Lysine and arginine make awkward handholds for a binder: their charged tips favor water or a polar partner, while their long carbon stems are better covered by something greasy. The site considered here, on the N-terminal domain of Rho termination factor from Clostridiaceae, mixes such residues with nonpolar helix surfaces and a short loop offering hydrogen bonds. An antibody Fv has to accommodate all of these at once.

The target sequence: MTNDEIYKRIIVMTSVKGAIAYIKTCDIKKSDLSKLCKRYNINIVEGKATKEEIIDRFVKETLGVKLRKKAINKYNTK

The starting Fv: VH: EVQLVESGGGLVQPGGSLRLSCAASGFTFSDFNMNWVRQAPGKGLEWVGEIYSKQDFSTTHYAESVKGRFTISRDDSKNSLYLQMNSLKTEDTAVYYCARIPSSDVVIEGDDYLTDPWGQGTTVTVSS VL: DIVMTQTPLSLSVTPGQPASISCKSSQSLVLLGGRDALNWVLQKPGQSPQRLIYEASNRDSGVPDRFSGSGSGTDFTLKISRVEAEDVGVYYCMQDYLPYTFGQGTKLEIK

The two are predicted to dock like this:
Amino acid sequence: MTNDEIYKRIIVMTSVKGAIAYIKTCDIKKSDLSKLCKRYNINIVEGKATKEEIIDRFVKETLGVKLRKKAINKYNTK
Amino acid sequence: EVQLVESGGGLVQPGGSLRLSCAASGFTFSDFNMNWVRQAPGKGLEWVGEIYSKQDFSTTHYAESVKGRFTISRDDSKNSLYLQMNSLKTEDTAVYYCARIPSSDVVIEGDDYLTDPWGQGTTVTVSS
Amino acid sequence: DIVMTQTPLSLSVTPGQPASISCKSSQSLVLLGGRDALNWVLQKPGQSPQRLIYEASNRDSGVPDRFSGSGSGTDFTLKISRVEAEDVGVYYCMQDYLPYTFGQGTKLEIK
């Protein structure tokens, strides 16, 4: 699975926890996750982060931002 | 009307396997997360696991007590949820319910105020 | 896992009297927008569980208004203003932020 395919798949998801679980089932290398973070301007020190920490950060900085904006619009309009 | 009907329960020896089914109707099954919840005789409710909607690529989550032994799957073309139970133990004896419960971490455009139907349950007895 | 602790575990109530059940979570259940990921579920004798309250205080369709939920964060309460015979069963609080966990249950009986 290419790096572009992973982003495209998760960005349409409805849950940060679901997306994290999804990436953990993907056969993706830590180095490929680091390349994804770099592409999306997410600063990660690869040598000091675990694969799980990189997955968490990537999902939160992409899908998480999108869903947080949706949640603010949906729930704070009362 | 929304309905969930479990089947496949029975008597099985420890170490054995069993596959439960849940037939869904009255809603767009593929749009929803689905859950298995169990209740041991005379005990409270215990969550077993969840499978996410098709949009979330049907990812699965499990209670620690069943990880590695149980597998949840879905067939959206048949409106069906499954629980494959392997390496069964006597403490797995319970009534097993399927339930439709959206997770609070799910953000969708539509209304969150859905009923959360539960099936009638199917009984699994693990005994020598 | 988020631990849900209910008190009391058993409750015997004279018909027409109020009842109150407490639920405490080991972590905050507050979501964005001030919502709480806390539900109340009733299992009547011989029946499947059924949700009564979602997001701490919202009644499901068809639930009588004598049932009310309150609280936020880690401390939640279910109240029944006037208990009726049909209210007998086991009441569970449940958090629905993954993974789901239930309280131990509170058995409500009529004196």

All structures and outcomes here are computed predictions, untested by experiment. Binder residues are marked HC (heavy chain) or LC (light chain), and unmarked residues belong to the target. Numbering is sequential along each chain. Each variant is built on and compared with the template, the best design so far.

## HC F57W

HC Phe57, in CDR-H2, rests against Arg9, Met13 and Tyr22. Once tryptophan takes its place, predicted affinity is higher, and this variant becomes the template. The larger ring keeps those neighbors and adds a hydrogen bond to the Arg9 backbone. The gain probably comes from the indole NH, a donor that phenylalanine lacks.

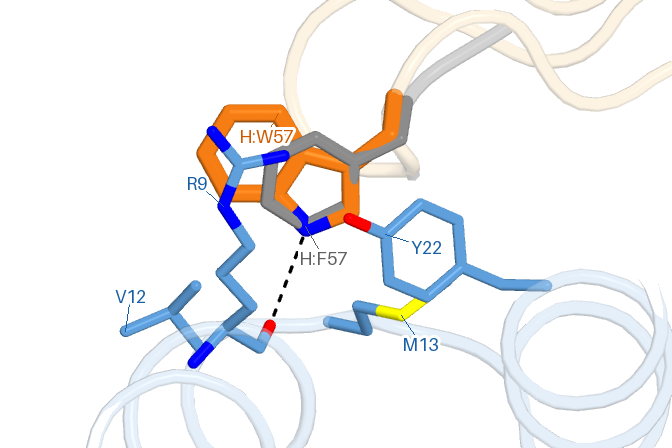
HC F57W beside Arg9, Val12, Met13 and Tyr22, with the old side chain gray, the new one orange and target residues blue. Throughout, dashed lines are the polar contacts of just the one model drawn; some don't hold up in repeat predictions, and the text doesn't count them.

## HC Q55A + HC D56Y

In CDR-H2, HC Gln55 hydrogen-bonds to the Val12 backbone and touches Thr14. HC Asp56 lies against Met13 and Thr14, bonding to the threonine's backbone and side chain. The predicted outcome is a large loss of affinity. No reliable binding position emerges, perhaps because those hydrogen bonds are disrupted, though this variant cannot separate the swaps.

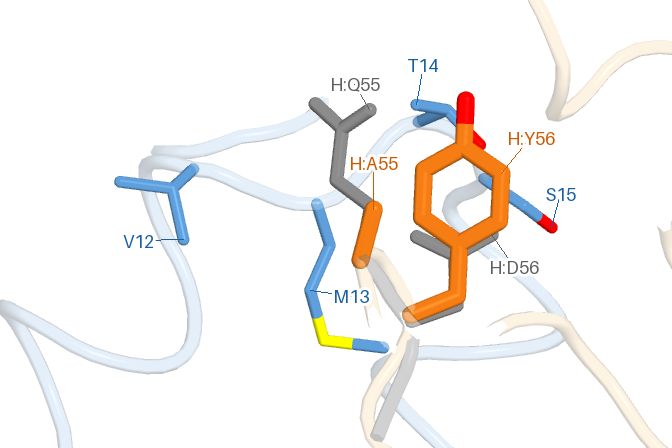
HC Q55A + HC D56Y overlaid on the earlier pose, with Val12 through Ser15.

## HC T59Q

HC Thr59, also in CDR-H2, sits against Ala21. The swap is a predicted regression from the template. Glutamine reaches the Gly18 backbone and Tyr22, and HC Asp105 gains contacts, but CDR-H3 loses its links to Lys70 and Tyr75. The longer side chain may nudge the whole binder out of register.

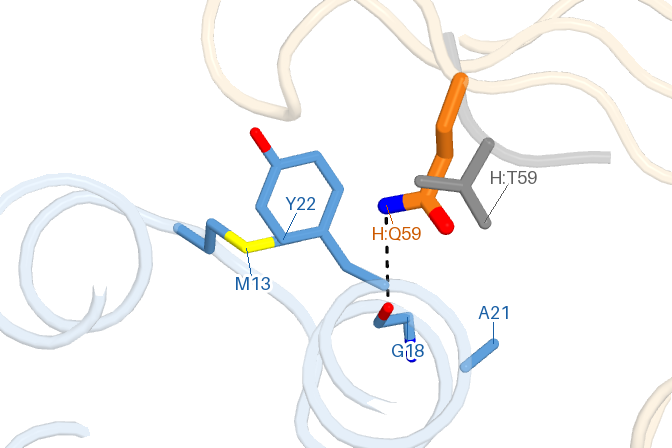
HC T59Q with Met13, Gly18, Ala21 and Tyr22.

## HC W57E

HC Trp57 covers Arg9, Met13 and Tyr22 and bonds to the Arg9 backbone. With glutamate there, computed affinity is much lower, and the complex is uncertain. An acid near arginine sounds attractive, but this patch seems to need a broad ring more than an opposite charge.

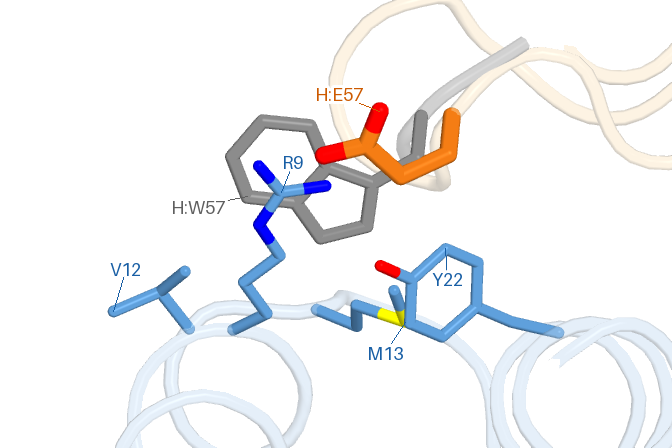
HC W57E with Arg9, Val12, Met13 and Tyr22.

## HC D56L

Leucine replaces HC Asp56, which touches Met13 and hydrogen-bonds to Thr14. The prediction is a steep loss of affinity, with no dependable binding geometry. Leucine branches like aspartate but its side chain accepts no hydrogen bonds, suggesting that shape alone is insufficient here.

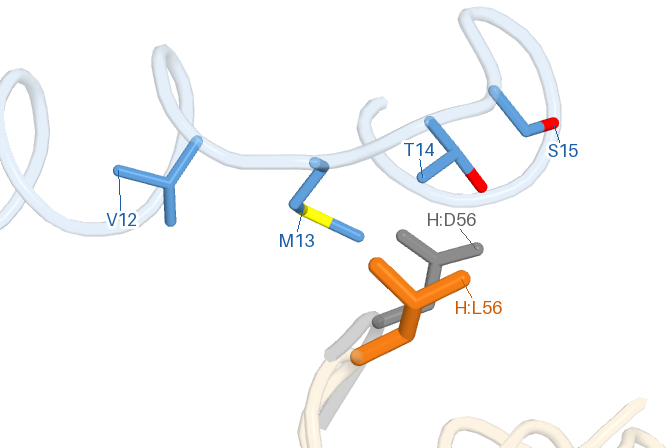
HC D56L overlaid on the earlier pose, near Met13 and Thr14.

## HC W57D + HC G110Q

HC Trp57 spans Arg9, Met13 and Tyr22, while HC Gly110 in CDR-H3 bonds through its backbone to Lys74. Against the target, this pair is modelled as a major regression. Its contacts cannot be assigned reliably. Losing the ring could be enough, as with HC W57E, so the effect of replacing glycine remains unknown.

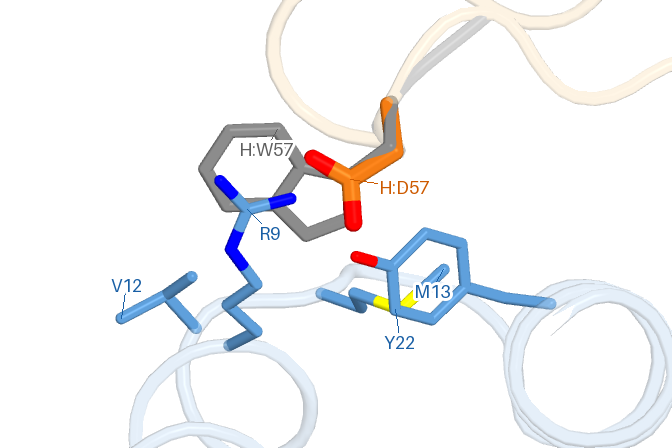
HC W57D overlaid on the earlier pose, near Arg9, Met13 and Tyr22.

## HC E109Y

HC Glu109, in CDR-H3, forms a salt bridge with Lys70. Once tyrosine is in the sequence, expected affinity is lower. The ring finds no lasting partner, and HC Val107 and HC Ile108 lose their hold on Thr14. The charge pair may help position this stretch of CDR-H3.

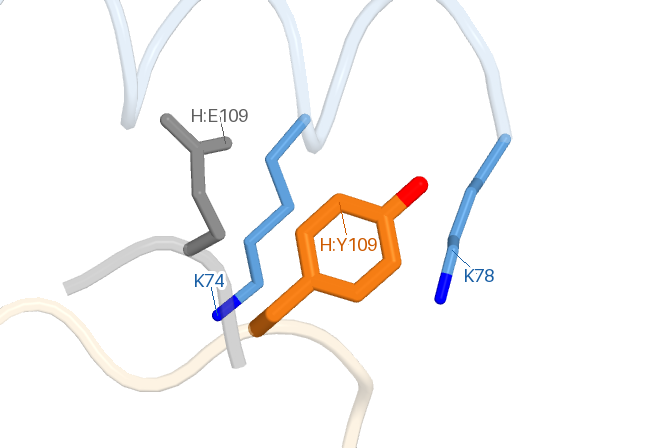
HC E109Y near Lys74 and Lys78, with the old binder overlaid on the new pose.

## LC L98A

LC Leu98, in CDR-L3, leans on Lys17. The predicted outcome is essentially no change in affinity, and the template stays. Alanine only grazes Lys17, while HC Asp105 and LC Asp96 gain hydrogen bonds to that residue. These may offset the losses, which include the Lys70 salt bridge.

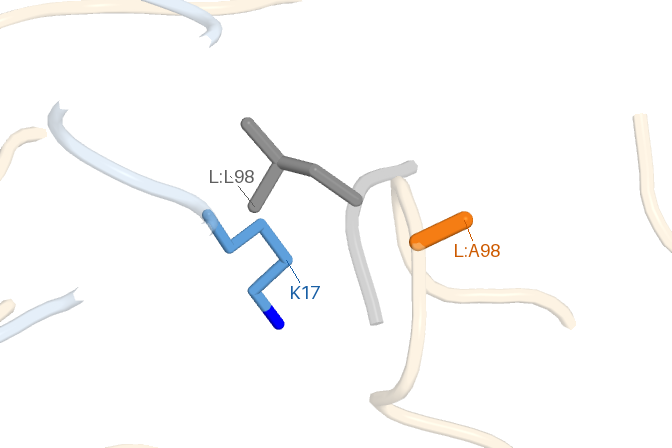
LC L98A near Lys17, with the old binder overlaid on the new pose.

## HC D56Y

HC Asp56, the partner of Met13 and Thr14, now becomes tyrosine on its own. In the predictions, this variant falls far behind the template and has no well-defined placement. This swap is therefore damaging even without HC Q55A. Like leucine, tyrosine presumably cannot reproduce the compact carboxylate's bonds to Thr14.

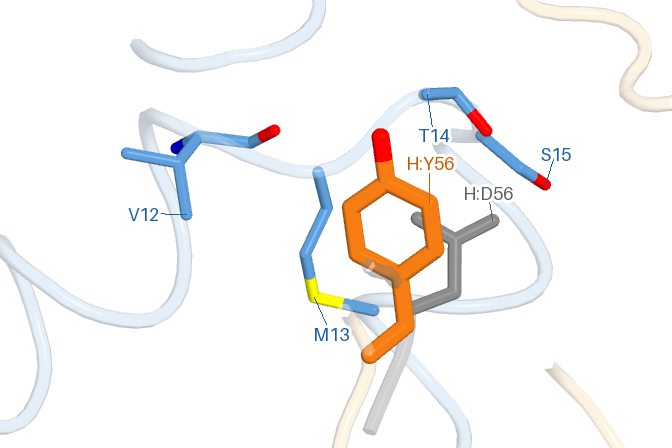
HC D56Y overlaid on the earlier pose, with Val12 through Ser15.

## HC D56Y + LC G33H

The same swap opposite Met13 and Thr14 is paired with one at LC Gly33, a CDR-L1 residue that just brushes Asn76. With both in place, predicted affinity is far lower and the arrangement is unresolved. Histidine does not rescue HC D56Y, and its own effect cannot be read.

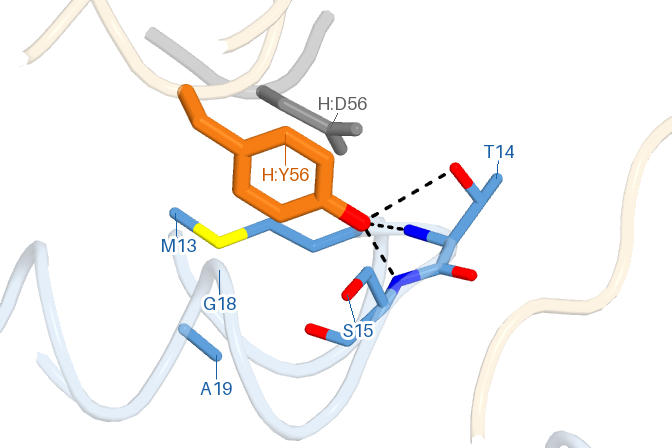
HC D56Y with Met13, Thr14, Ser15, Gly18 and Ala19.

## LC R35Y

LC Arg35, in CDR-L1, lies against Tyr75. The computed outcome is a loss of affinity. Tyrosine still touches Tyr75, but CDR-H3 gives up its salt bridges to Lys70 and Lys74 while gaining contacts around Ser15 to Lys17. A rigid ring may seat the binder differently from flexible arginine.

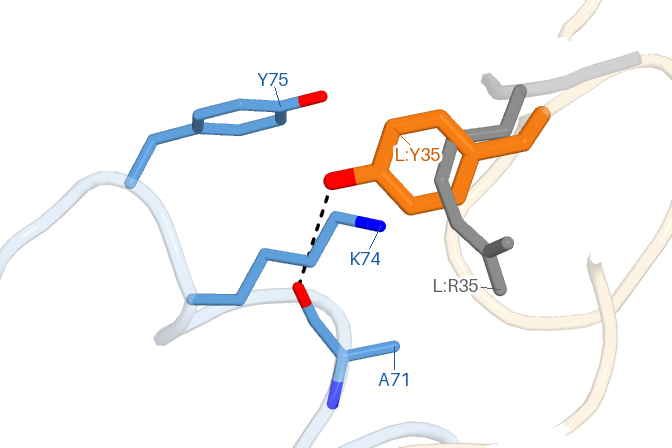
LC R35Y near Ala71, Lys74 and Tyr75, with the old binder overlaid on the new pose.

## LC Y97F

LC Tyr97, in CDR-L3, contacts Lys17, and phenylalanine removes only its hydroxyl. The swap is a severe predicted regression, with no trustworthy complex. The hydroxyl has no modelled hydrogen bond to the target, so the contacts do not explain this result.

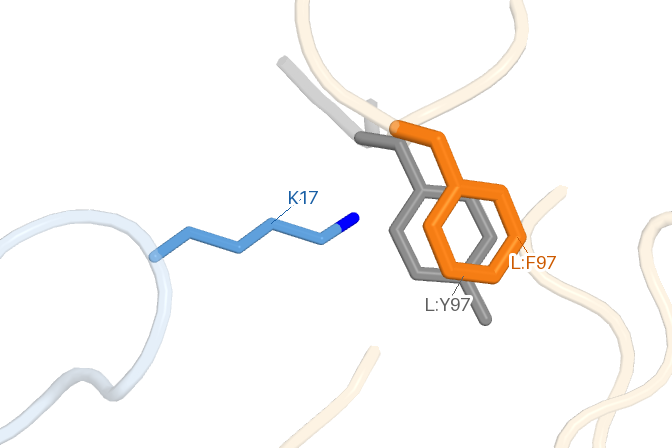
LC Y97F overlaid on the earlier pose, beside Lys17.

## HC Y52I

HC Tyr52, in CDR-H2, lies over Ser15 and Gly18. Once it becomes isoleucine, expected affinity is much lower, and the binder's position is unclear. Glycine leaves an open spot on a helix, which a flat ring probably covers better than a shorter, branched side chain.

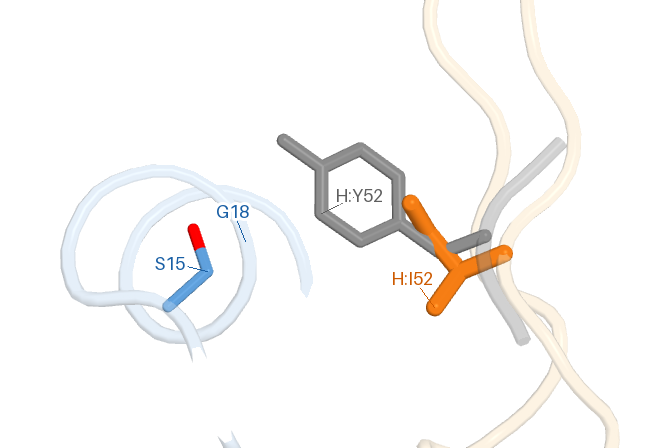
HC Y52I overlaid on the earlier pose, with Ser15 and Gly18.

## HC I108R

HC Ile108, in CDR-H3, touches Thr14 and bonds through its backbone to Lys74. The predicted outcome is a gain of affinity, so the swap joins HC F57W in the template. Arginine keeps the backbone bond, drops the Thr14 contact and adds none. The contacts leave the gain unexplained, though arginine may suit a partly exposed position better.

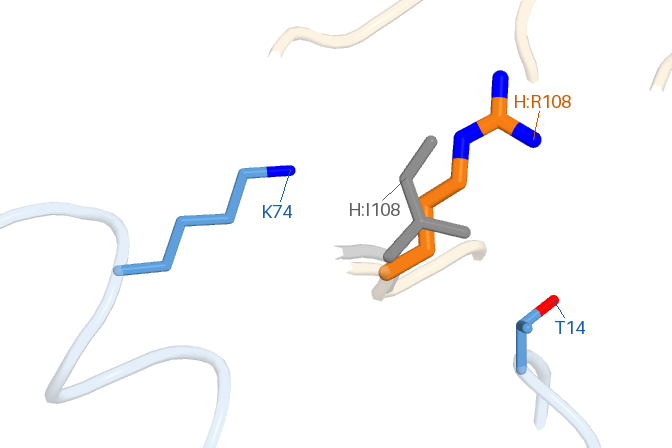
HC I108R with Thr14 and Lys74.

## HC W57Q + HC D105E

HC Trp57 covers Arg9, Met13 and Tyr22, while HC Asp105 in CDR-H3 bonds to Ser15 and touches Lys17. Against the target, the pair is computed to be a large step backward, without a credible bound arrangement. Loss of the ring is again a plausible cause, but the longer acid could contribute.

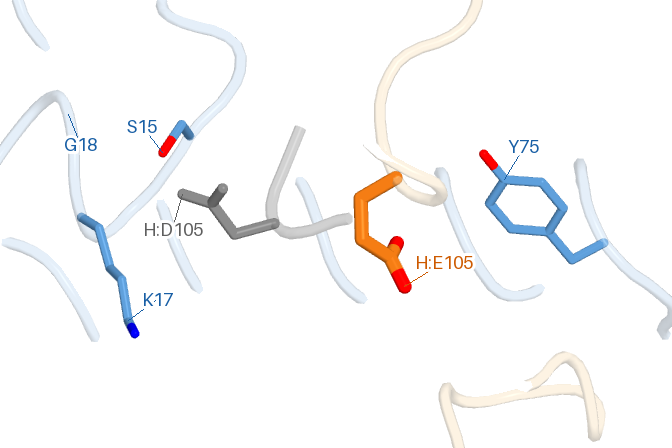
HC D105E overlaid on the earlier pose, with Ser15, Lys17, Gly18 and Tyr75.

## LC R35F

LC Arg35, still against Tyr75, now becomes phenylalanine. With this swap, predicted affinity is far lower. The binder sits differently, with the ring against Arg68 and Ile72. Both aromatic replacements thus appear to disturb a fit that arginine allows.

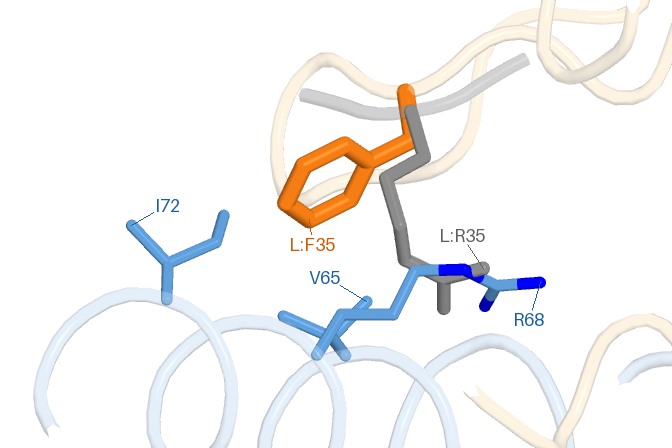
LC R35F near Val65, Arg68 and Ile72, with the old binder overlaid on the new pose.

## HC V107F + LC L98S

HC Val107, in CDR-H3, shares a backbone-to-backbone hydrogen bond with Thr14 and nestles against Leu67, Lys70 and Ala71. In this template, LC Leu98 touches Lys17 and also bonds to it through its own backbone. The predicted outcome is a gain of affinity, and both swaps are kept.

Phenylalanine retains valine's contacts and extends to Lys74, while serine has no stable partner. HC Trp57 picks up Val12, although some packing on Ser15, Ala71 and Tyr75 is lost elsewhere. Fuller coverage of the helix is a plausible explanation, but neither swap is tested alone, so neither can take the credit.

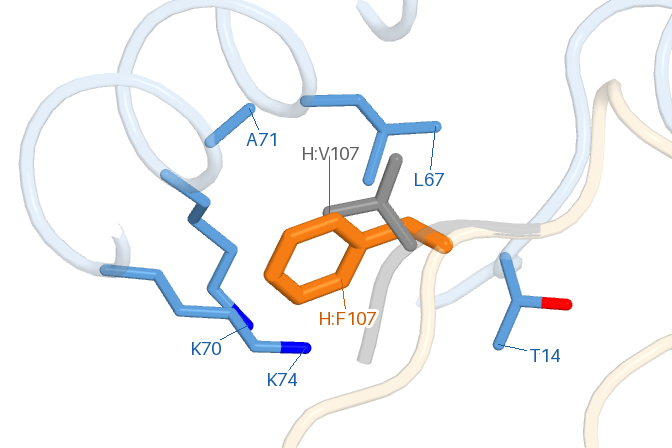
HC V107F with Thr14, Leu67, Lys70, Ala71 and Lys74.

## What the target wants

The best design combines HC F57W + HC V107F + HC I108R + LC L98S and is predicted to bind far better than the start, with a confidently modelled interface.

Its sequence: VH: EVQLVESGGGLVQPGGSLRLSCAASGFTFSDFNMNWVRQAPGKGLEWVGEIYSKQDWSTTHYAESVKGRFTISRDDSKNSLYLQMNSLKTEDTAVYYCARIPSSDVFREGDDYLTDPWGQGTTVTVSS VL: DIVMTQTPLSLSVTPGQPASISCKSSQSLVLLGGRDALNWVLQKPGQSPQRLIYEASNRDSGVPDRFSGSGSGTDFTLKISRVEAEDVGVYYCMQDYSPYTFGQGTKLEIK

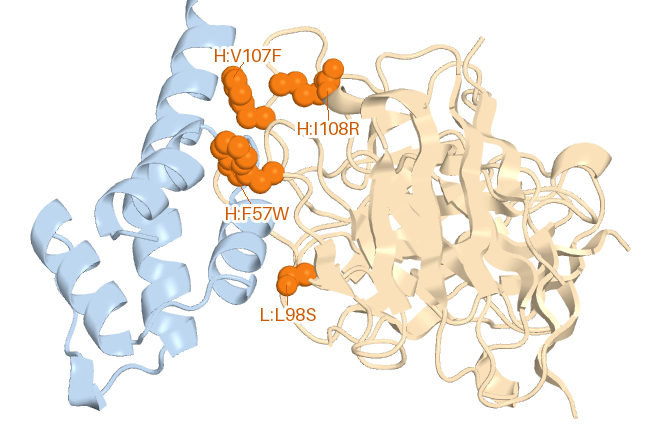
The final complex, with the target pale blue, the binder pale orange and side chains that differ from the start as orange spheres.

In CDR-H2, the predictions favor aromatic rings flanking a compact polar anchor. HC Trp57 covers the patch around Met13 and bonds to the Arg9 backbone, HC Tyr52 covers Gly18, and HC Asp56 hydrogen-bonds to Thr14. Nearby, the small HC Thr59 is preferred over glutamine.

In CDR-H3, the favored design lays nonpolar HC Phe107 along Leu67, Ala71 and the neighboring lysines, while the acids HC Glu109 and HC Asp112 pair with Lys70 and Lys74. HC Arg108 is preferred over isoleucine despite the basic surroundings, and LC position 98 tolerates a small side chain.

The predictions argue against replacing HC Asp56 with a nonpolar or bulky residue, removing the rings of HC Tyr52 or HC Trp57, putting rings in place of HC Glu109 or LC Arg35, and stripping the hydroxyl from LC Tyr97. Even on this basic surface, they favor acids only where there is a well-placed partner and no aromatic packing has to be given up.